# Mutating a nanobody against an ArsR-family regulator

The starting design is a 121-residue nanobody (VHH) with no settled place on its target, an ArsR-family transcriptional regulator: the model cannot position it with confidence. Every structure and outcome here is computed, and none is an experimental measurement.

Target sequence: MDVFEAVAEPHRRALLDLLVERERAAGELVACLPDLSQPAVSRHLRILREVGLVEMRPDGQRRMYALRADGLVEIDEWISRYRRYWPTHLDAIERHLADTHGTEKGVQKP

Starting nanobody: DVQLQESGGGSVQAGGSLTLSCTASGLDIRYYTMGWYRQAPGKERELIATIFILGTIIYKDSVQGRFIITRDNTGDNTKSTVTLQMNRLKPEDTAVYYCNTRNLRTGAQTWGQGTRVTVSS

Modelled complex:
């Protein structure tokens, strides 16, 4: 299973959503997805680990899960090929700044 | 912690539509998931739809394509309103519908008082 397949499933996206704030124990993740059994959540977490989107760290008797961004690189590279089709709001701001006075684009002033 | 205010519901004929609304009020509502459950007489309460803090949505299969959940937060993050648009209603959708929140930092849940929905043939 590749990373695109991994994120297509809504429960796997919900698991990633839950991990954005902080790492969480497996039991905590199970409690947040009450429509799934514990084995179903465990299978989703295994899939996310295998594609590099989450990592697991033992903490005593608990299994702690955290986001791991390595798997996102492939998605980011894929979508970047299409960015020229939708200019970002930031791109419009950069164009405006360059037009008006060459104010500091990308320069940090202490 | 969180105070819930539900509204909507009532009786409709099969094929009709209803909208349920739930407003959660509290401190920093940004980290609460919100959703809807329902309970028909003699049945267990079941999850219908949940919207997570970054916008991922999960629907129960039997309502997917007919029900639409949306969420809107006030700019000061003290209120969050979740709306469940229920279209093409069927008699089997008859139930008491409960708004639910889960605080992702504590795990605490809050339940609404329940809103009756009746769908007649």

Residues are numbered sequentially along each chain, not by an antibody scheme. All mutations are in the nanobody, whose binding loops are CDR1, CDR2 and CDR3. Each variant is made from, and compared with, the parent, meaning the best design so far.

## Variant 1

Problem: Briefly, what do Phe52Tyr in CDR2 and Leu104Phe in CDR3 do to predicted binding?

Solution: They impair it. One adds a hydroxyl and the other an aromatic ring, but neither design has a reliable pose, so contacts cannot explain the loss. The starting design remains the parent.

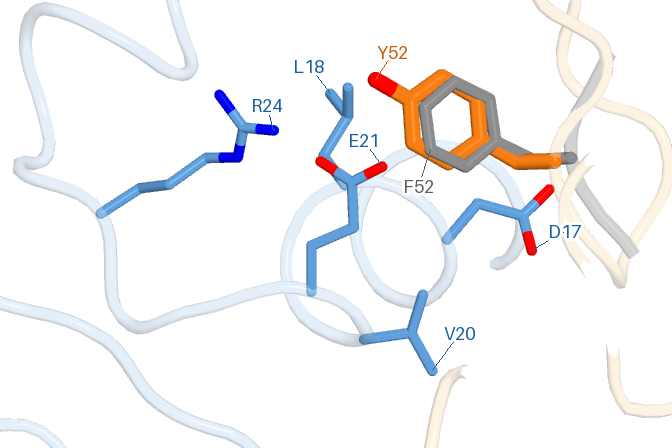
Phe52Tyr is overlaid near target Asp17, Leu18 and Glu21, with the old side chain gray, the new one orange and target residues blue. These views use one predicted model apiece and draw its polar contacts as dashes; only those that persist from model to model count as bonds in the text.

## Variant 2

Problem: Is the target predicted to be bound less tightly after Tyr31Leu in CDR1?

Solution: Yes, less tightly. Trading the aromatic ring for a smaller aliphatic group leaves the placement uncertain, and the mutation is dropped.

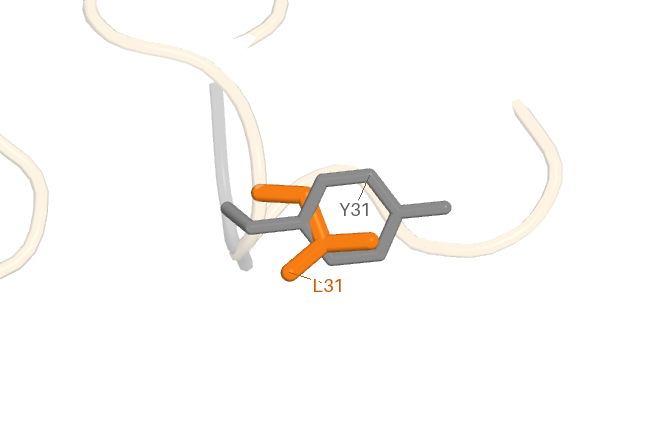
Tyr31Leu is overlaid, with no target residue near enough to draw.

## Variant 3

Problem: Do Phe52Tyr and Thr56Leu, both in CDR2, undermine the parent's predicted binding?

Solution: Yes, they undermine it. Position 52 gains a hydroxyl while 56 loses one, and no dependable interface emerges to show which matters. Neither is kept.

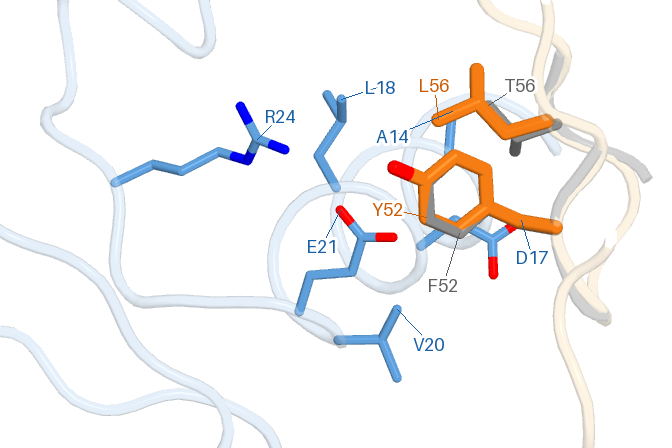
Phe52Tyr and Thr56Leu are overlaid near target Ala14, Asp17 and Leu18.

## Variant 4

Problem: How do Phe52Trp and Leu54His in CDR2 change predicted affinity?

Solution: They probably lower it. With a larger ring at 52 and a polar one at 54, the nanobody still finds no clear site. The parent stays.

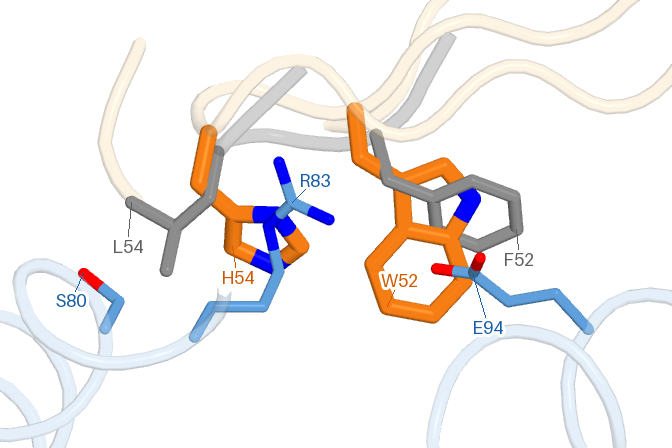
Phe52Trp and Leu54His are overlaid near target Ser80, Arg83 and Glu94.

## Variant 5

Problem: In short, how do Thr56Ile in CDR2 and Leu104Ile in CDR3 affect modelled binding?

Solution: They impair it. Position 56 becomes nonpolar and 104 changes its branching, but the pose remains too uncertain to interpret. The pair is discarded.

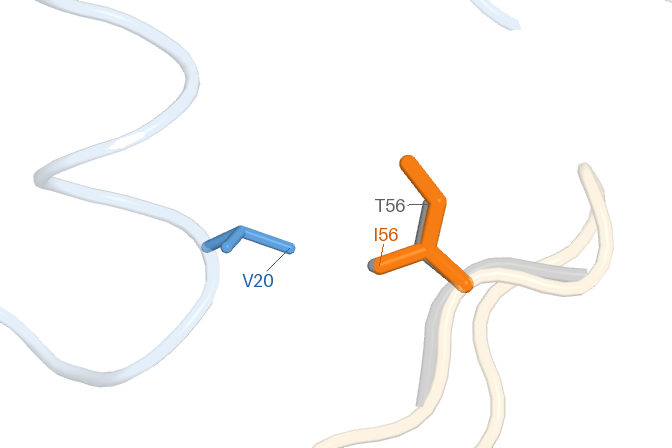
Thr56Ile is overlaid near target Val20.

## Variant 6

Problem: Should we expect the target to be held less tightly after Ile58Ser in CDR2?

Solution: Yes, the prediction is for weaker binding, so Ile58 stays. Serine offers less hydrophobic surface, though without a trustworthy pose that loss cannot be tied to a contact.

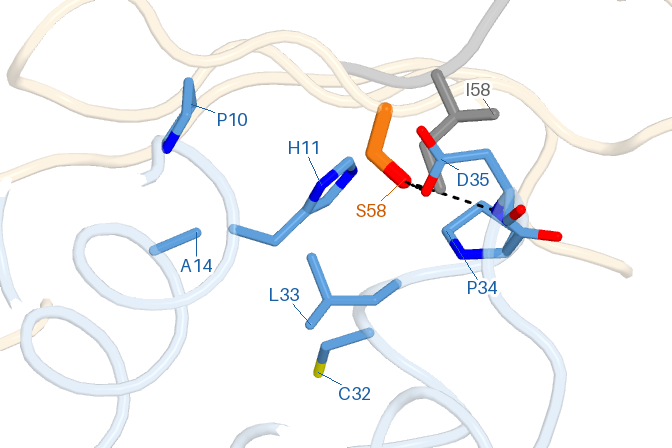
Ile58Ser is shown with target Pro10, His11 and Ala14.

## Variant 7

Problem: Does Ile58His, at the same CDR2 position, undercut the parent's computed binding?

Solution: Yes, it undercuts it and is set aside. A polar ring also fares worse than isoleucine, again with no firm interface to explain why.

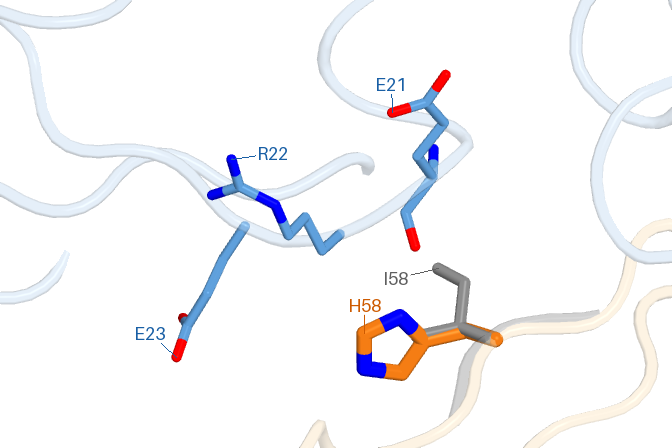
Ile58His is overlaid near target Glu21, Arg22 and Glu23.

## Variant 8

Problem: How do Thr56Ala in CDR2 and Leu104Gly in CDR3 change expected affinity?

Solution: They probably lower it. One side chain is shortened and the other removed, and the placement is still unresolved. The parent is unchanged.

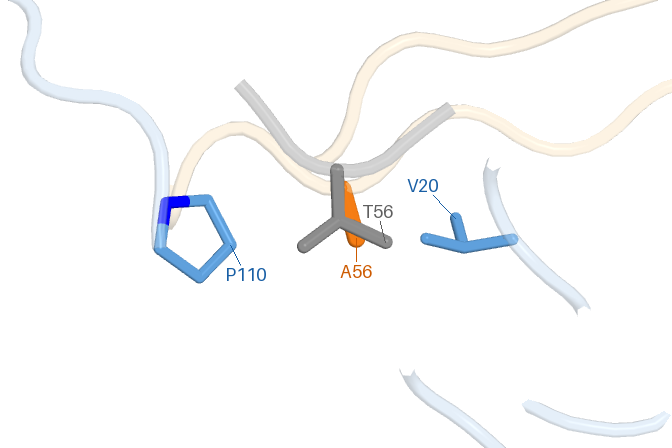
Thr56Ala is overlaid near target Val20 and Pro110.

## Variant 9

Problem: Briefly, what do Ile53Thr in CDR2 and Leu104Ile in CDR3 do to predicted binding?

Solution: They improve it greatly, and this variant becomes the parent. The nanobody now has a credible pose. Its Ile104 packs against target Leu18 and Arg24 and makes a backbone hydrogen bond to Arg24, while its Thr53 just grazes target Asp17.

Isoleucine's branching may fit the surface by Leu18, and threonine may suit an acidic neighbor better than a nonpolar side chain does. Neither mutation can take sole credit, especially as Leu104Ile also appears in the weaker variant 5.

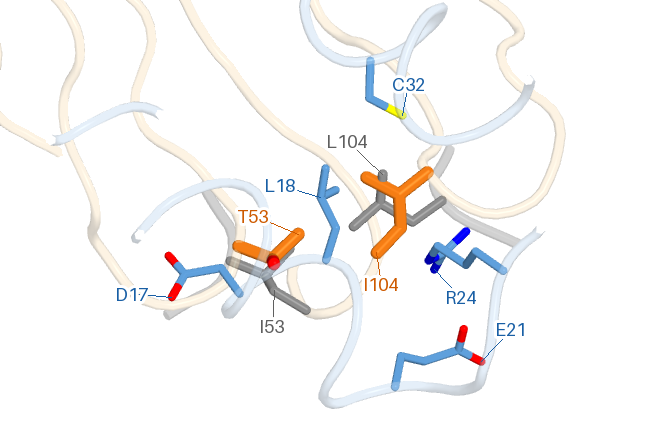
Leu104Ile and Ile53Thr are shown with target Asp17, Leu18 and Arg24.

## Variant 10

Problem: Is the target predicted to be bound less tightly after Arg102Leu in CDR3?

Solution: No, more tightly, and Leu102 is carried forward. The old arginine hydrogen-bonds to the backbone of target Ala31 and packs against target Cys32. Leucine gives up the bond, keeps Cys32 and adds target Pro34. This lone mutation suggests that a compact hydrophobic group suits these nonpolar neighbors better than a long, charged one, even at the cost of a hydrogen bond.

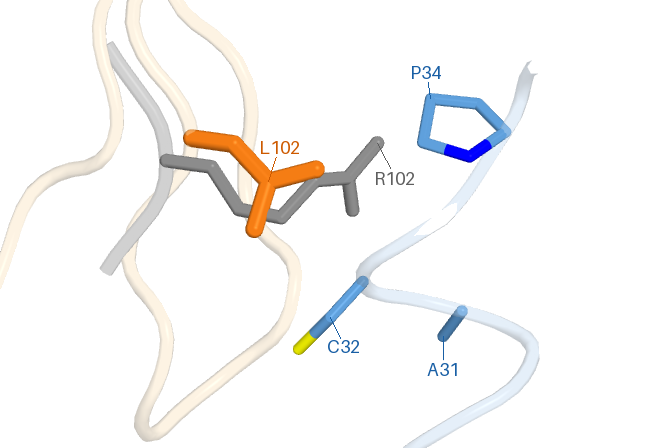
Arg102Leu is shown with target Ala31, Cys32 and Pro34.

## Variant 11

Problem: Do Phe52Tyr and Tyr59Leu in CDR2 undermine what the parent does well in the model?

Solution: No, they build on its predicted binding, and both are kept. Like phenylalanine, Tyr52 lies against target Ala14, Leu18 and Leu33, but it adds a hydrogen bond to the backbone of target Cys32. Position 59 has no lasting target contact either way. Nanobody Ile104 also picks up packing against target Arg24.

The new bond is a plausible reason for the gain, though Tyr52 is not tested alone. Its presence in the weaker variants 1 and 3 suggests that its value depends on the surrounding sequence.

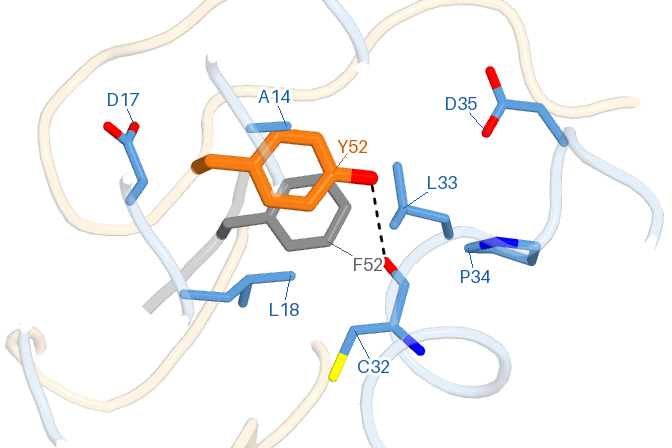
Phe52Tyr is shown with target Ala14, Leu18, Cys32 and Leu33.

## Variant 12

Problem: How do Gly55Tyr and Ile58Gly in CDR2 change predicted affinity?

Solution: They probably lower it sharply, so the parent stays. In the parent, Gly55 brushes target Asp17, and Ile58 rests on target Pro10 and His11. The variant can no longer be placed reliably. Crowding at 55, lost packing at 58, or both could be responsible.

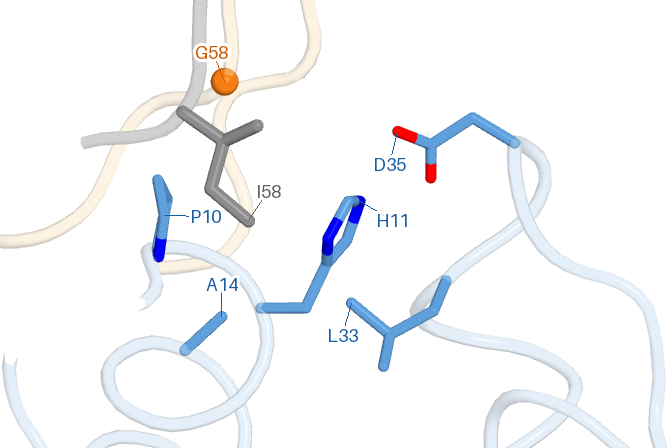
Ile58Gly is shown with target Pro10, His11 and Ala14.

## Variant 13

Problem: In short, how do Tyr31Phe in CDR1 and Ile58Phe in CDR2 affect modelled binding?

Solution: They impair it severely and are dropped. The parent sets Tyr31 against target Glu21 and Ile58 against target Pro10 and His11, whereas the variant has no dependable pose. A rigid ring may fit poorly at 58, but the missing hydroxyl at 31 cannot be ruled out.

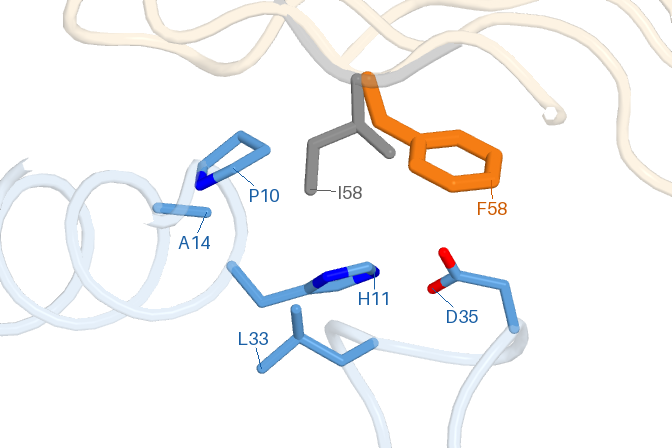
Ile58Phe is overlaid on the parent's pose near target Pro10 and His11.

## Variant 14

Problem: Should we expect the target to be held less tightly after Tyr52Arg in CDR2 and Leu102Gln in CDR3?

Solution: Yes, much less tightly in the model, and neither is kept. The parent's Tyr52 covers target Ala14, Leu18 and Leu33 and bonds to the Cys32 backbone, while its Leu102 packs against that cysteine. The variant's placement becomes uncertain, plausibly because charged and polar groups match this hydrophobic patch badly.

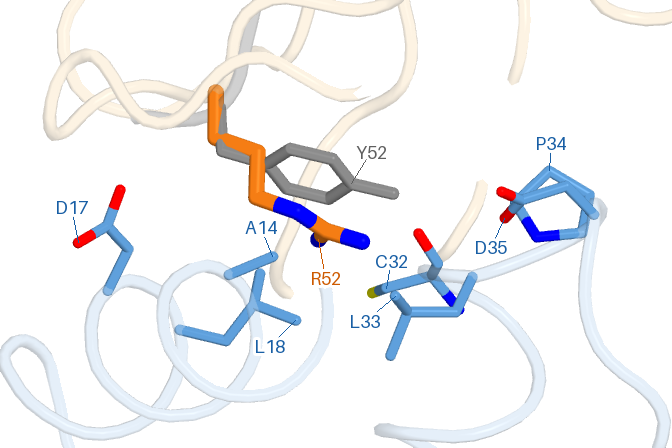
Tyr52Arg is overlaid on the parent's pose near target Ala14, Leu18 and Cys32.

## Variant 15

Problem: Do Tyr31Leu and Thr33Val in CDR1 undercut the parent's computed binding?

Solution: No, they build on it, giving a new parent. Leu31 packs against target Glu21, as tyrosine does. Thr33 has no persistent contact, whereas Val33 lightly touches target Leu18. Replacing a hydroxyl with a methyl may suit that nonpolar neighbor, but such small contact changes explain little. Tyr31Leu alone is unfavorable in variant 2, so either the background or the partner mutation matters.

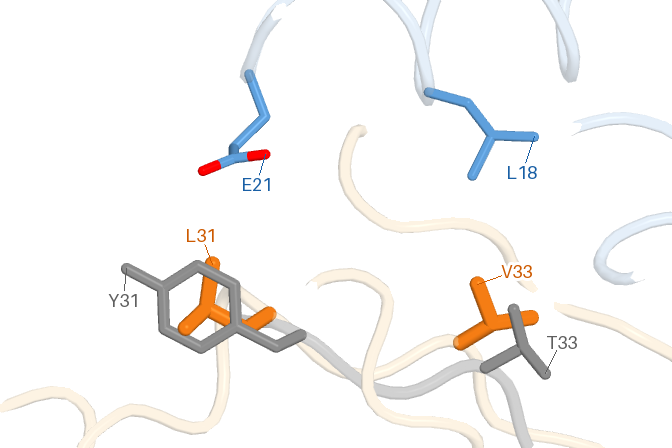
Tyr31Leu and Thr33Val are shown with target Leu18 and Glu21.

## Variant 16

Problem: How do Ile57Arg in CDR2 and Ile104Trp in CDR3 change expected affinity?

Solution: They probably lower it a great deal, and the parent stands. Either residue at 57 only skims target Pro10. Trp104 keeps the backbone hydrogen bond to target Arg24, but packs against target Arg22 in place of Leu18, Glu21 and Arg24. Nanobody Arg105 also loses its packing against Glu21. Tryptophan may be too large for isoleucine's niche, although the new charge at 57 could contribute.

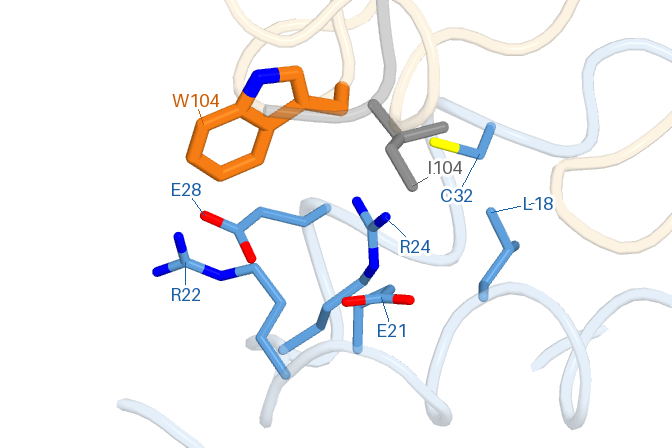
Ile104Trp is shown with target Leu18, Glu21, Arg22 and Arg24.

## Variant 17

Problem: Briefly, what do Thr53Tyr and Gly55His in CDR2 do to predicted binding?

Solution: They impair it greatly and are discarded. Tyr53 loses threonine's light contact with target Asp17 and Leu18, while His55, like glycine, grazes Asp17. Nanobody Tyr52 stops packing against Asp17, and Leu54 loses its backbone hydrogen bond to it.

In CDR3, Ile104 gains contact with target Cys32, but Arg105 loses its packing against target Glu21 and approaches the like-charged target Arg22. The added bulk seems to shift both loops.

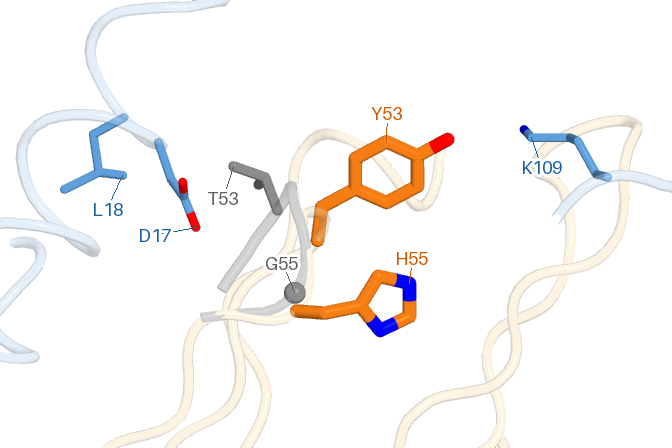
Thr53Tyr and Gly55His are shown with target Asp17 and Leu18.

## Variant 18

Problem: Is the target predicted to be bound less tightly after Ile58Phe in CDR2 and Ile104Trp in CDR3?

Solution: Yes, far less tightly, so both isoleucines stay. In the parent, Ile58 meets target Pro10 and His11, and Ile104 meets target Leu18, Glu21 and Arg24. The variant has no reliable pose. Together with variants 13 and 16, this suggests that large rings fit these sites poorly, though neither mutation is isolated.

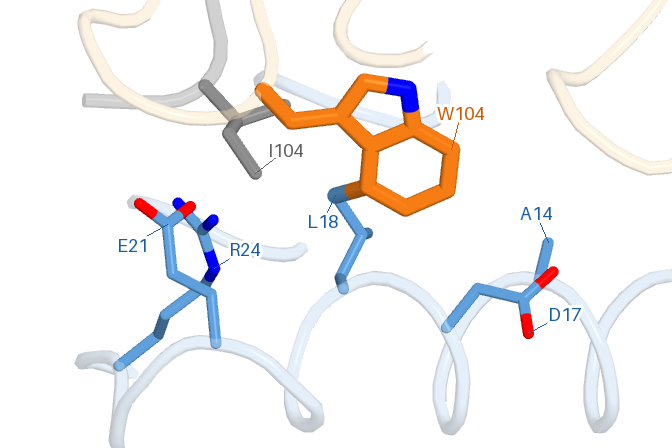
Ile104Trp is shown with target Leu18, Glu21 and Arg24.

## The best design

Variant 15 is the best overall, with a confidently modelled interface and far better predicted binding than the start. It carries Tyr31Leu, Thr33Val, Phe52Tyr, Ile53Thr, Tyr59Leu, Arg102Leu and Leu104Ile.

Final nanobody: DVQLQESGGGSVQAGGSLTLSCTASGLDIRLYVMGWYRQAPGKERELIATIYTLGTIILKDSVQGRFIITRDNTGDNTKSTVTLQMNRLKPEDTAVYYCNTLNIRTGAQTWGQGTRVTVSS

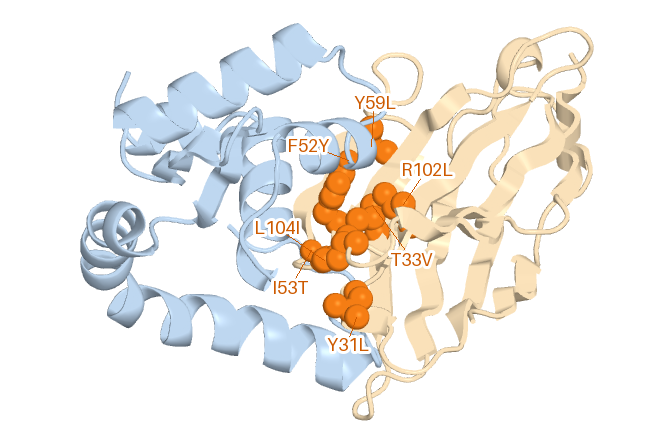
The final complex has the target in pale blue, the nanobody in pale orange and side chains that differ from the start as orange spheres.

## What this target wants

The predictions favor hydrophobic packing on the target's helical surface from Pro10 to Glu21 and around Cys32. At nanobody position 52, they favor tyrosine, which covers target Ala14, Asp17 and Leu18 and hydrogen-bonds to the Cys32 backbone. Medium-sized aliphatic side chains do well around it: Ile58 on target Pro10 and His11, Leu102 on Cys32, Ile104 on Leu18, Glu21 and Arg24, and Leu31 on Glu21. Framework Leu47, never varied, rests on target Pro34.

The target's charged residues find polar partners. Its Asp17 makes hydrogen bonds with nanobody Thr56 and the backbone of Leu54, its Glu21 forms a salt bridge with nanobody Arg105, and its Arg24 makes a backbone hydrogen bond with Ile104.

The predictions favor keeping nanobody positions 53 and 55 small, and avoiding large rings at 58 and 104, glycine or polar residues at 58, arginine at 52, and charged or polar side chains at 102. Most of these preferences are inferred from paired mutations, and the leucine at 102 has the most direct support.